# Design review: a minibinder for the flagellar brake protein

The target is the flagellar brake protein from Thalassomonas, possibly a single domain of it.

Target sequence: MNIATLSGEKGLLLLPVNAHVVLNIHLSAALNEKLKSVYIGKQPKSALLFQMPAKVKHAALLQEGHIATVRAVSMEGEGAILAFNTTILRFYSPPFAMIATTIPDKVQLKLIRNEPRFKLEMTAEVARQACKVQGWLEDISCNGCCFCCPLLPQELKSDRVTILLKESETSQQYQLVGRVKNYRNVKNYDYIGISFEDNSKEMIQQLLQSIILKGSRDF

Starting binder, 64 residues: SVEEVFPQIQEVFNELNEEDQQEAIYLMLEIFDDDEELTEEEIEKKLKKLLKLMKKLRKEQKQQ

Structure prediction before any mutation:
Amino acid sequence: MNIATLSGEKGLLLLPVNAHVVLNIHLSAALNEKLKSVYIGKQPKSALLFQMPAKVKHAALLQEGHIATVRAVSMEGEGAILAFNTTILRFYSPPFAMIATTIPDKVQLKLIRNEPRFKLEMTAEVARQACKVQGWLEDISCNGCCFCCPLLPQELKSDRVTILLKESETSQQYQLVGRVKNYRNVKNYDYIGISFEDNSKEMIQQLLQSIILKGSRDF
Amino acid sequence: SVEEVFPQIQEVFNELNEEDQQEAIYLMLEIFDDDEELTEEEIEKKLKKLLKLMKKLRKEQKQQ
């Protein structure tokens, strides 16, 4: 399972209002209280708010300052589990029973697909030596991508290639290196599957993180 | 494989009513309640378990 660490600010964009969560409160070294809760929202720069469930097994042991882990799942796209550590700030009584926690510094994102493929239409340039072609990516994962163009030069149907991408919103550029693994032609378009080299791993992770955050905002 | 099982989970999930979708979310969090890196085989096994439980929820929903 691929794990990414996001800043709290970026990671919380993946946690929508009304998301169902599990709040695991660490009462002691050997005792936890796992609560099925709902994310109500964020008071900016101050706190996160969650529903206080009606029944709590160890209610008398709950207190401010406990460390808790919040976990949520996204069933959309490639699938993910979000997790972060937080500290209990306050419990609120009825009629608006809630739990306030600190805003986390970081959020862990665990991708369900070991090699999730993100469908996209991102413009790209593929090159080898002096030969290059413009096209677009059909999909991308941590290990590879599918590139498409109307007419692929023979020199780019095999071997090692460089892939240049530019993210439209930020103008961020990514230069990746990979090896062509397959080629196919469908209805006047050429497609190549490209497997990335390990030296592109950091750039690929940054790009995938950007794609995930962008896709989340469109839901 | 994971690539085959997870889309089936998404399909069943989208067929569930709101209450059963909530239960499916908590089942997934329970099944994946560890912090260790999992192999692809371990992930697939957990997803198959989840899929079986979600299909049971779907069957019970249709019988209501």

Structures and binding outcomes alike are computed estimates of interface quality, and no experiment stands behind them.

## Variant 1

Two helix mutations go onto the starting design, the first incumbent: glutamate 3 to aspartate (helix 1) and glutamine 22 to lysine (helix 2). Bottom line on the pair: predicted binding unaffected.

In the incumbent, Glu3 forms a salt bridge with target Arg113, and Gln22 rests against target His20. Asp3 and Lys22 keep those contacts. The likely reason for the tie is that aspartate preserves the negative charge facing Arg113. The incumbent stays, without either mutation.

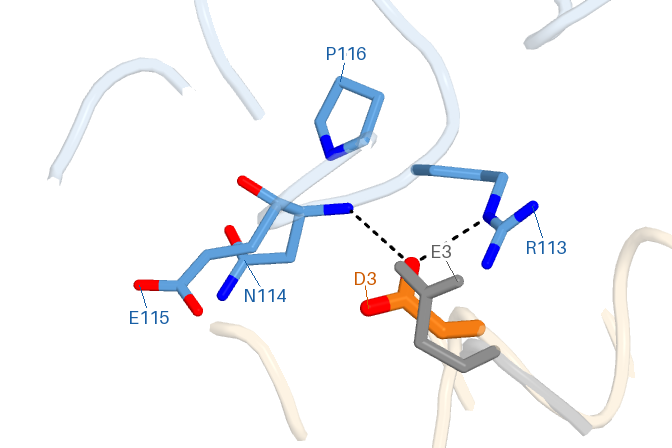
Glutamate 3 to aspartate beside target Arg113, Asn114, Glu115 and Pro116, with the old side chain gray, the new one orange and target residues blue. Throughout, dashed lines are the polar contacts of just the one model drawn; only those that persist from model to model count as bonds in the text.

## Variant 2

This variant combines glutamate 3 to aspartate, phenylalanine 6 to asparagine and phenylalanine 13 to methionine in helix 1 with isoleucine 43 to leucine in helix 3. Scored as a set. Verdict: a large predicted loss.

The model no longer places the binder reliably, so there are no new contacts to compare. In the incumbent, Phe6 covers target Glu78, Gly79, Ile112 and Arg113, Phe13 sits on Met75, and Ile43 on Met1. Replacing the Phe6 ring with a small polar side chain probably hurts, though the set doesn't isolate it. The incumbent is unchanged.

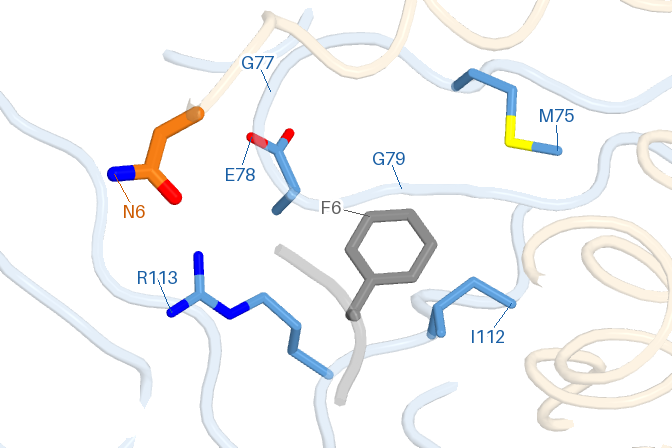
Phenylalanine 6 to asparagine, laid onto the earlier design's pose, near target Met75, Gly77, Glu78, Gly79, Ile112 and Arg113.

## Variant 3

Leucine 29 to phenylalanine changes the middle of helix 2, and leucine 38 to tyrosine changes the following loop. For this variant, the predicted binding affinity declines sharply.

Leu29 packs against target Val22, Arg71, Ala72 and Val73. Phe29 keeps all four and adds Ile81, but its backbone hydrogen bond moves from Arg71 to Lys34. Tyr38 loses a backbone-to-backbone bond with Met1. Nearby, binder Tyr26 gives up His20 and its bond to the Ser37 backbone. The larger ring may be disturbing its surroundings, but the two mutations can't be separated. Neither is kept.

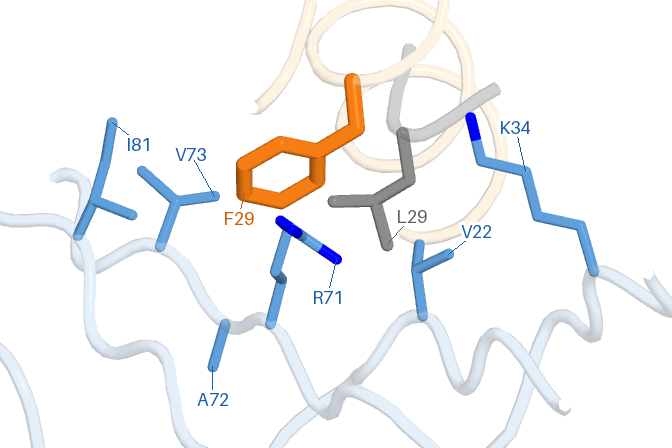
Leucine 29 to phenylalanine near target Val22, Lys34, Arg71, Ala72, Val73 and Ile81.

## Variant 4

Four mutations are made: valine 2 to isoleucine and glutamate 3 to alanine in helix 1, aspartate 34 to serine in the loop, and glutamate 40 to lysine in helix 3. Bottom line on the set: poorer predicted binding.

Ile2 still packs on target Arg113, Ser34 touches Lys110 as lightly as Asp34 did, and Lys40 packs more firmly on Asn114. The clear deficit is at position 3, where alanine has no charge to pair with Arg113 and makes only slight contact. That loss plausibly contributes. The incumbent stands.

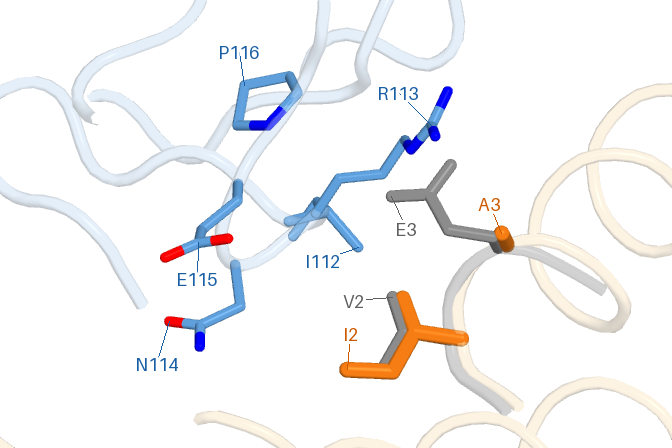
Glutamate 3 to alanine and valine 2 to isoleucine near target Ile112, Arg113, Asn114, Glu115 and Pro116.

## Variant 5

Helix 1 takes phenylalanine 6 to methionine and phenylalanine 13 to tyrosine; helix 2 takes glutamate 18 to alanine and glutamine 22 to glutamate. Scored together. Verdict: a predicted loss.

Met6 holds only target Arg113, giving up Glu78, Gly79 and Ile112. Tyr13 no longer has a lasting contact with Met75. Glu22 stays on His20, and position 18 faces no target residue before or after. The thinner contact at positions 6 and 13 may explain the result, with no way to divide the blame. The incumbent carries on.

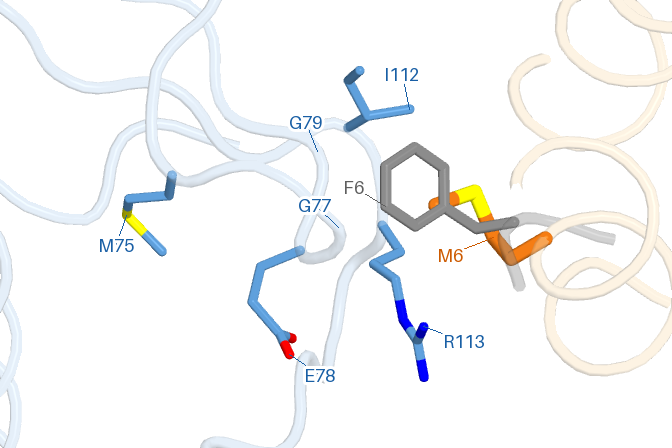
Phenylalanine 6 to methionine near target Met75, Gly77, Glu78, Gly79, Ile112 and Arg113.

## Variant 6

Helix 2 receives glutamine 22 to tyrosine, tyrosine 26 to tryptophan and methionine 28 to lysine, while helix 3 receives leucine 47 to glutamine. For this variant, the predicted binding affinity falls a long way.

No dependable pose emerges. The incumbent's Tyr26 packs on target His20, Val22 and Lys36 and bonds to the Ser37 backbone; Met28 covers Val73, Met75 and Ile112, and Leu47 also meets Ile112. Putting a charged lysine into Met28's greasy surroundings is a plausible cause, but not an isolated one. Nothing carries forward.

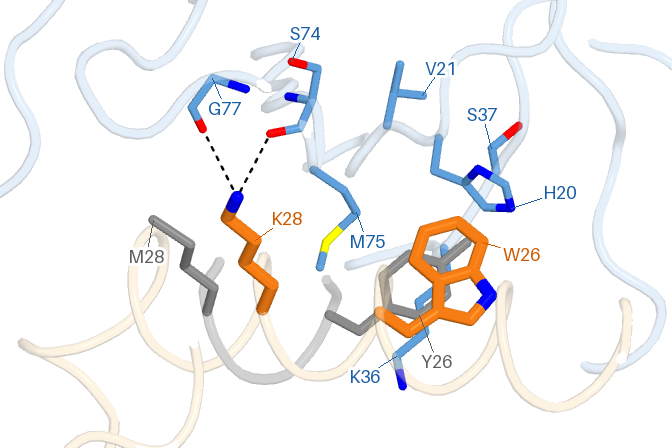
Tyrosine 26 to tryptophan and methionine 28 to lysine near target His20, Val21, Lys36, Ser37, Ser74, Met75 and Gly77.

## Variant 7

The mutations are phenylalanine 6 to tyrosine in helix 1, leucine 29 to arginine in helix 2, glutamate 37 to arginine in the loop and glutamate 40 to phenylalanine in helix 3. Bottom line on the four: much poorer predicted binding.

Again the binder has no trustworthy placement. Leu29 normally sits among target Val22, Arg71, Ala72 and Val73, so arginine there would bring a positive charge close to Arg71, a likely penalty. Glu37 has no steady contact in the incumbent, and Glu40 only grazes Asn114. The individual effects remain unknown, and the incumbent is retained.

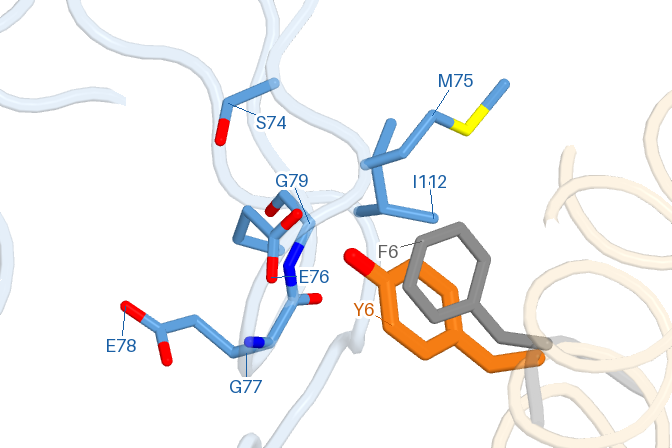
Phenylalanine 6 to tyrosine, laid onto the earlier design's pose, near target Ser74, Met75, Glu76, Gly77, Glu78, Gly79 and Ile112.

## Variant 8

Helix 1 takes glutamine 10 to valine and phenylalanine 13 to leucine, helix 2 takes leucine 29 to phenylalanine, and the loop takes glutamate 37 to serine. Scored as a group. Verdict: a predicted loss.

The binder shifts on the target. Val10 packs on target Met75, Glu78 and Gly79, but its side chain can't replace Gln10's hydrogen bonds to the Met75 and Gly77 backbone, a plausible cost. Leu13 remains on Met75, and Phe29 again adds Ile81. Glu3 loses its salt bridge with Arg113. The incumbent holds.

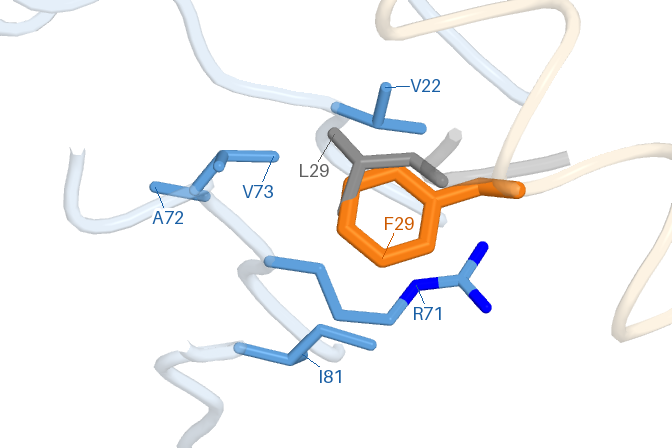
Leucine 29 to phenylalanine near target Val22, Arg71, Ala72, Val73 and Ile81.

## Variant 9

Valine 2 to glutamine, glutamate 3 to arginine and phenylalanine 6 to alanine alter helix 1; glutamine 22 to proline alters helix 2. For this variant, the predicted binding affinity drops.

The binder settles in a different pose. Gln2 only brushes target Met1, Arg3 makes a backbone-to-backbone bond with Met1, and Ala6 reaches nothing steadily. Pro22 still meets His20. Arg3 would repel target Arg113, which may help push helix 1 away, though the other mutations could matter as much. All four are set aside.

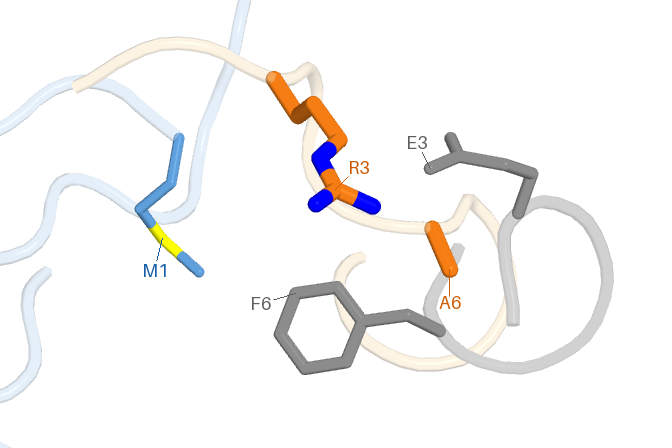
Phenylalanine 6 to alanine and glutamate 3 to arginine near target Met1, with the old binder laid onto the new pose.

## Variant 10

Phenylalanine 13 to isoleucine is in helix 1, alanine 24 to isoleucine in helix 2, phenylalanine 32 to tryptophan in the loop and isoleucine 43 to valine in helix 3. Bottom line on the combination: poorer predicted binding.

Ile13 stays on target Met75. Trp32 packs on Ile81 and Ile112 but loses Met1 and its backbone bond to Arg71. Val43, a smaller side chain, also loses Met1, while Glu3 loses its salt bridge with Arg113. Weaker cover over Met1 may contribute. The incumbent remains the starting design.

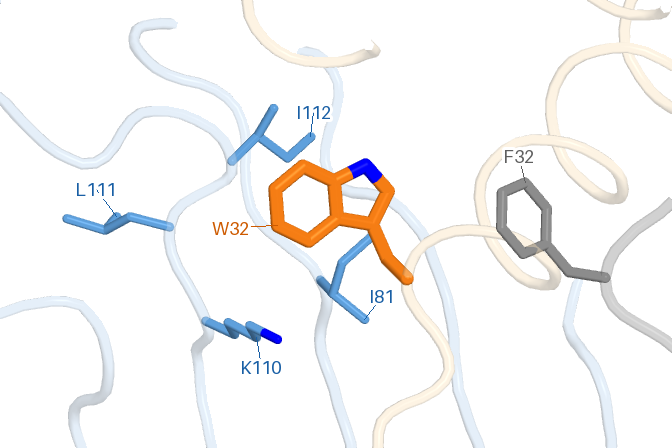
Phenylalanine 32 to tryptophan near target Ile81, Lys110, Leu111 and Ile112, with the old binder laid onto the new pose.

## Variant 11

Two helix 1 mutations are paired: glutamate 3 to aspartate and asparagine 14 to histidine. Scored together. Verdict: a predicted gain.

Asp3 now packs on target Arg113 and Asn114, and its side chain bonds to the backbone of Asn114 and Glu115, in place of Glu3's salt bridge with Arg113. His14 lightly touches Met75 and Glu76, where Asn14 had no steady contact. The added polar contacts probably help. Aspartate 3 was neutral alongside lysine 22, so it can't claim the gain alone. Both mutations enter the new incumbent.

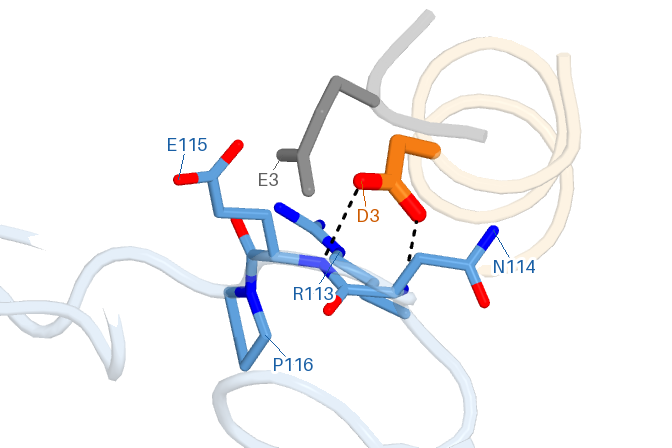
Glutamate 3 to aspartate near target Arg113, Asn114, Glu115 and Pro116.

## Variant 12

Glutamine 10 to tyrosine in helix 1 joins isoleucine 43 to phenylalanine in helix 3. For this variant, the predicted binding affinity declines steeply.

The pose can't be trusted. In the incumbent, Gln10 bonds to the backbone of target Met75 and Gly77 and to Arg113, whereas Ile43 only skims Met1. Tyrosine's bulk may not suit the spot Gln10 occupies, but phenylalanine 43 changes at the same time. The incumbent keeps Gln10 and Ile43.

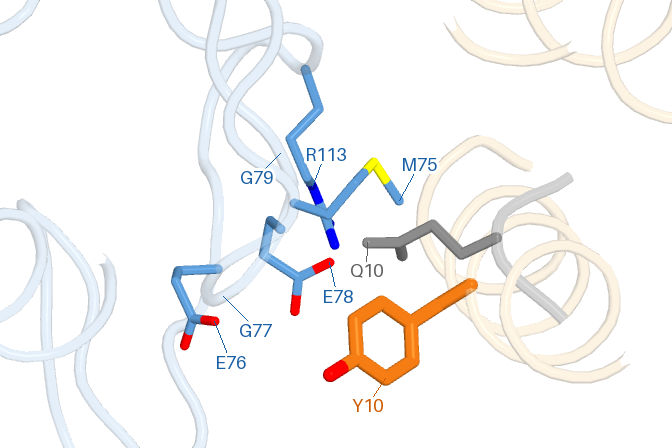
Glutamine 10 to tyrosine near target Met75, Glu76, Gly77, Glu78, Gly79 and Arg113.

## Variant 13

Glutamate 30 to valine falls in helix 2 and glutamate 40 to methionine in helix 3. Bottom line on the pair: predicted binding unaffected.

Position 30 has no steady target contact either way. Met40 loses Glu40's hydrogen bond to target Asn114, as expected of a nonpolar side chain. Tyr26 also gives up His20 and the Ser37 backbone, while Ile25 gains Met75. The contacts don't fully explain why the balance comes out even. The incumbent is kept as it was.

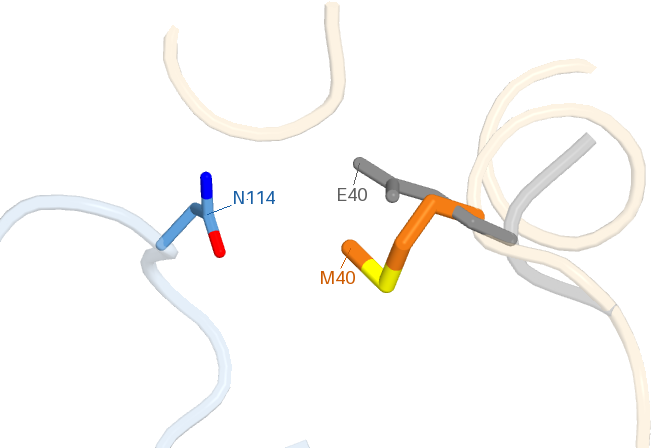
Glutamate 40 to methionine near target Asn114.

## Variant 14

Proline 7 to aspartate changes helix 1, glutamate 19 to aspartate and methionine 28 to phenylalanine change helix 2, and leucine 50 to methionine changes helix 3. Scored as a set. Verdict: a predicted gain.

Asp7 forms a salt bridge with target Arg113, where Pro7 merely packed. Phe28 extends Met28's contact with Val73 to Met75, Ile81 and Ile112. Positions 19 and 50 meet no target residue before or after. New charge pairing and wider nonpolar cover plausibly account for the gain, in unknown shares. All four mutations join the incumbent.

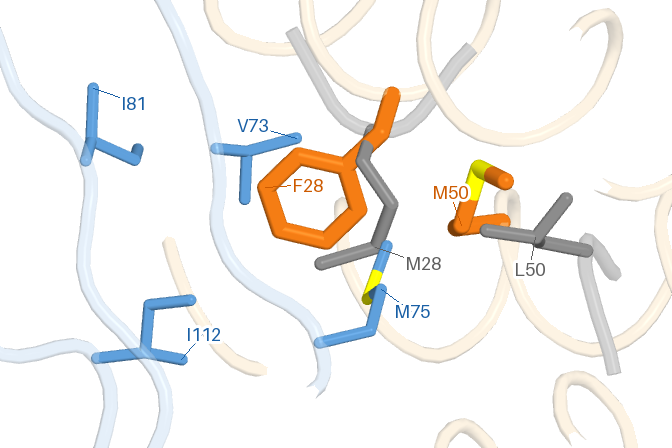
Methionine 28 to phenylalanine and leucine 50 to methionine near target Val73, Met75, Ile81 and Ile112.

## Variant 15

Aspartate 3 to proline, leucine 29 to threonine, glutamate 40 to aspartate and leucine 47 to isoleucine affect helices 1, 2, 3 and 3 respectively. For this variant, the predicted binding affinity falls heavily.

Pro3 keeps a backbone bond to target Arg113 but loses the side-chain bonds to the Asn114 and Glu115 backbone. Thr29 loses Ala72 and the backbone bond to Arg71. Asp40 holds Asn114 as before, and Ile47 scarcely reaches Ile112. Proline's lack of a polar side chain is one likely cost among several. The incumbent stays.

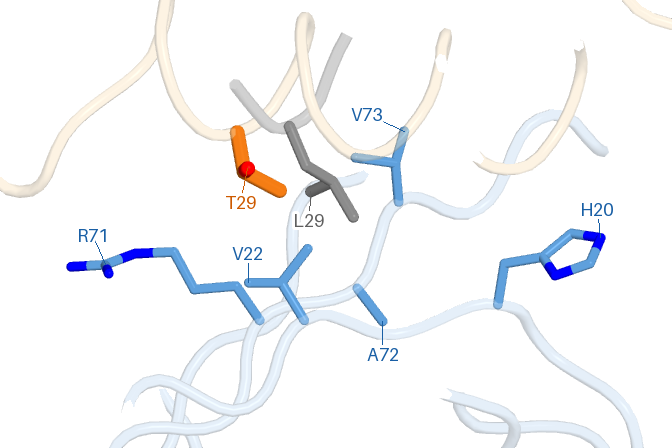
Leucine 29 to threonine near target His20, Val22, Arg71, Ala72 and Val73.

## Variant 16

Phenylalanine 6 to methionine returns in helix 1, now with aspartate 34 to phenylalanine in the loop. Bottom line on the pair: much poorer predicted binding.

Met6 keeps target Ile112 and Arg113 but loses Met75 and Gly79. Phe34 gains a broad patch from Ile81 to Ala83 and Gln108 to Lys110, yet neighboring Asp33 loses its salt bridges with target Lys34 and Arg71. Losing those charge pairs may outweigh the added packing. Neither mutation is adopted.

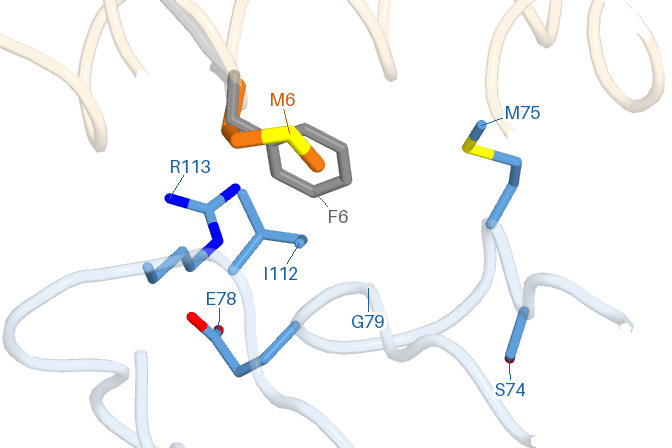
Phenylalanine 6 to methionine near target Ser74, Met75, Glu78, Gly79, Ile112 and Arg113.

## The resulting design

The best-predicted design is variant 14. Relative to the start, it carries aspartate 3, aspartate 7, histidine 14, aspartate 19, phenylalanine 28 and methionine 50.

Final binder: SVDEVFDQIQEVFHELNEDDQQEAIYLFLEIFDDDEELTEEEIEKKLKKMLKLMKKLRKEQKQQ

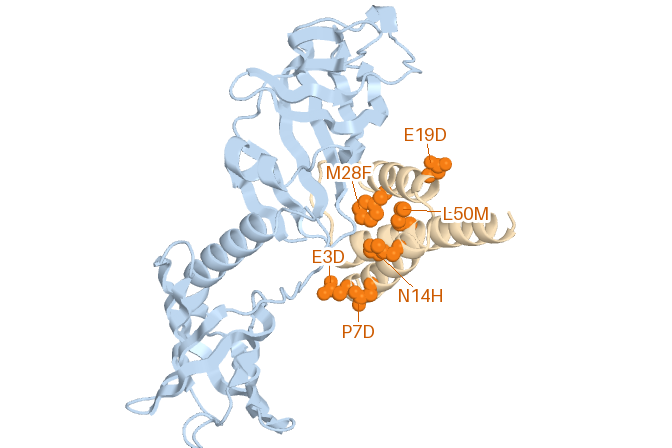
The whole final complex, with the target pale blue, the binder pale orange and the side chains that differ from the start shown as orange spheres.

## What this target wants from a binder

The predictions favor acidic side chains at the start of helix 1, facing target Arg113 and the Asn114–Glu115 backbone. Aspartate 3 appears in both gains, though it is neutral in one pairing and part of one heavy loss; alanine, arginine and proline there appear only in losing sets. Aspartate 7 arrives with a gain but is never tested alone.

Further along helix 1, keep Phe6 and Phe13 as large aromatics over the Met75–Gly79 and Ile112 region. Every replacement tried at either position falls in a losing set, tyrosine included. Keep Gln10 for its hydrogen bonds; valine and tyrosine both accompany losses.

In helix 2, a nonpolar residue suits position 28, with phenylalanine favored and lysine suspect. Leucine is the safest choice at 29: phenylalanine, arginine and threonine all sit in losing variants, even where contacts increase. Tyr26 is worth preserving, while position 22 appears to tolerate lysine.

In the loop, protect Phe32 and the acidic Asp33, which pairs with target Lys34 and Arg71. On helix 3, Ile43 and Leu47 provide nonpolar contact with Met1 and Ile112, and position 40 looks more forgiving, since methionine there is neutral in its pairing. Above all, avoid judging a mutation by added contact alone. Most mutations were tested in groups, so these preferences are leads to isolate, not settled rules.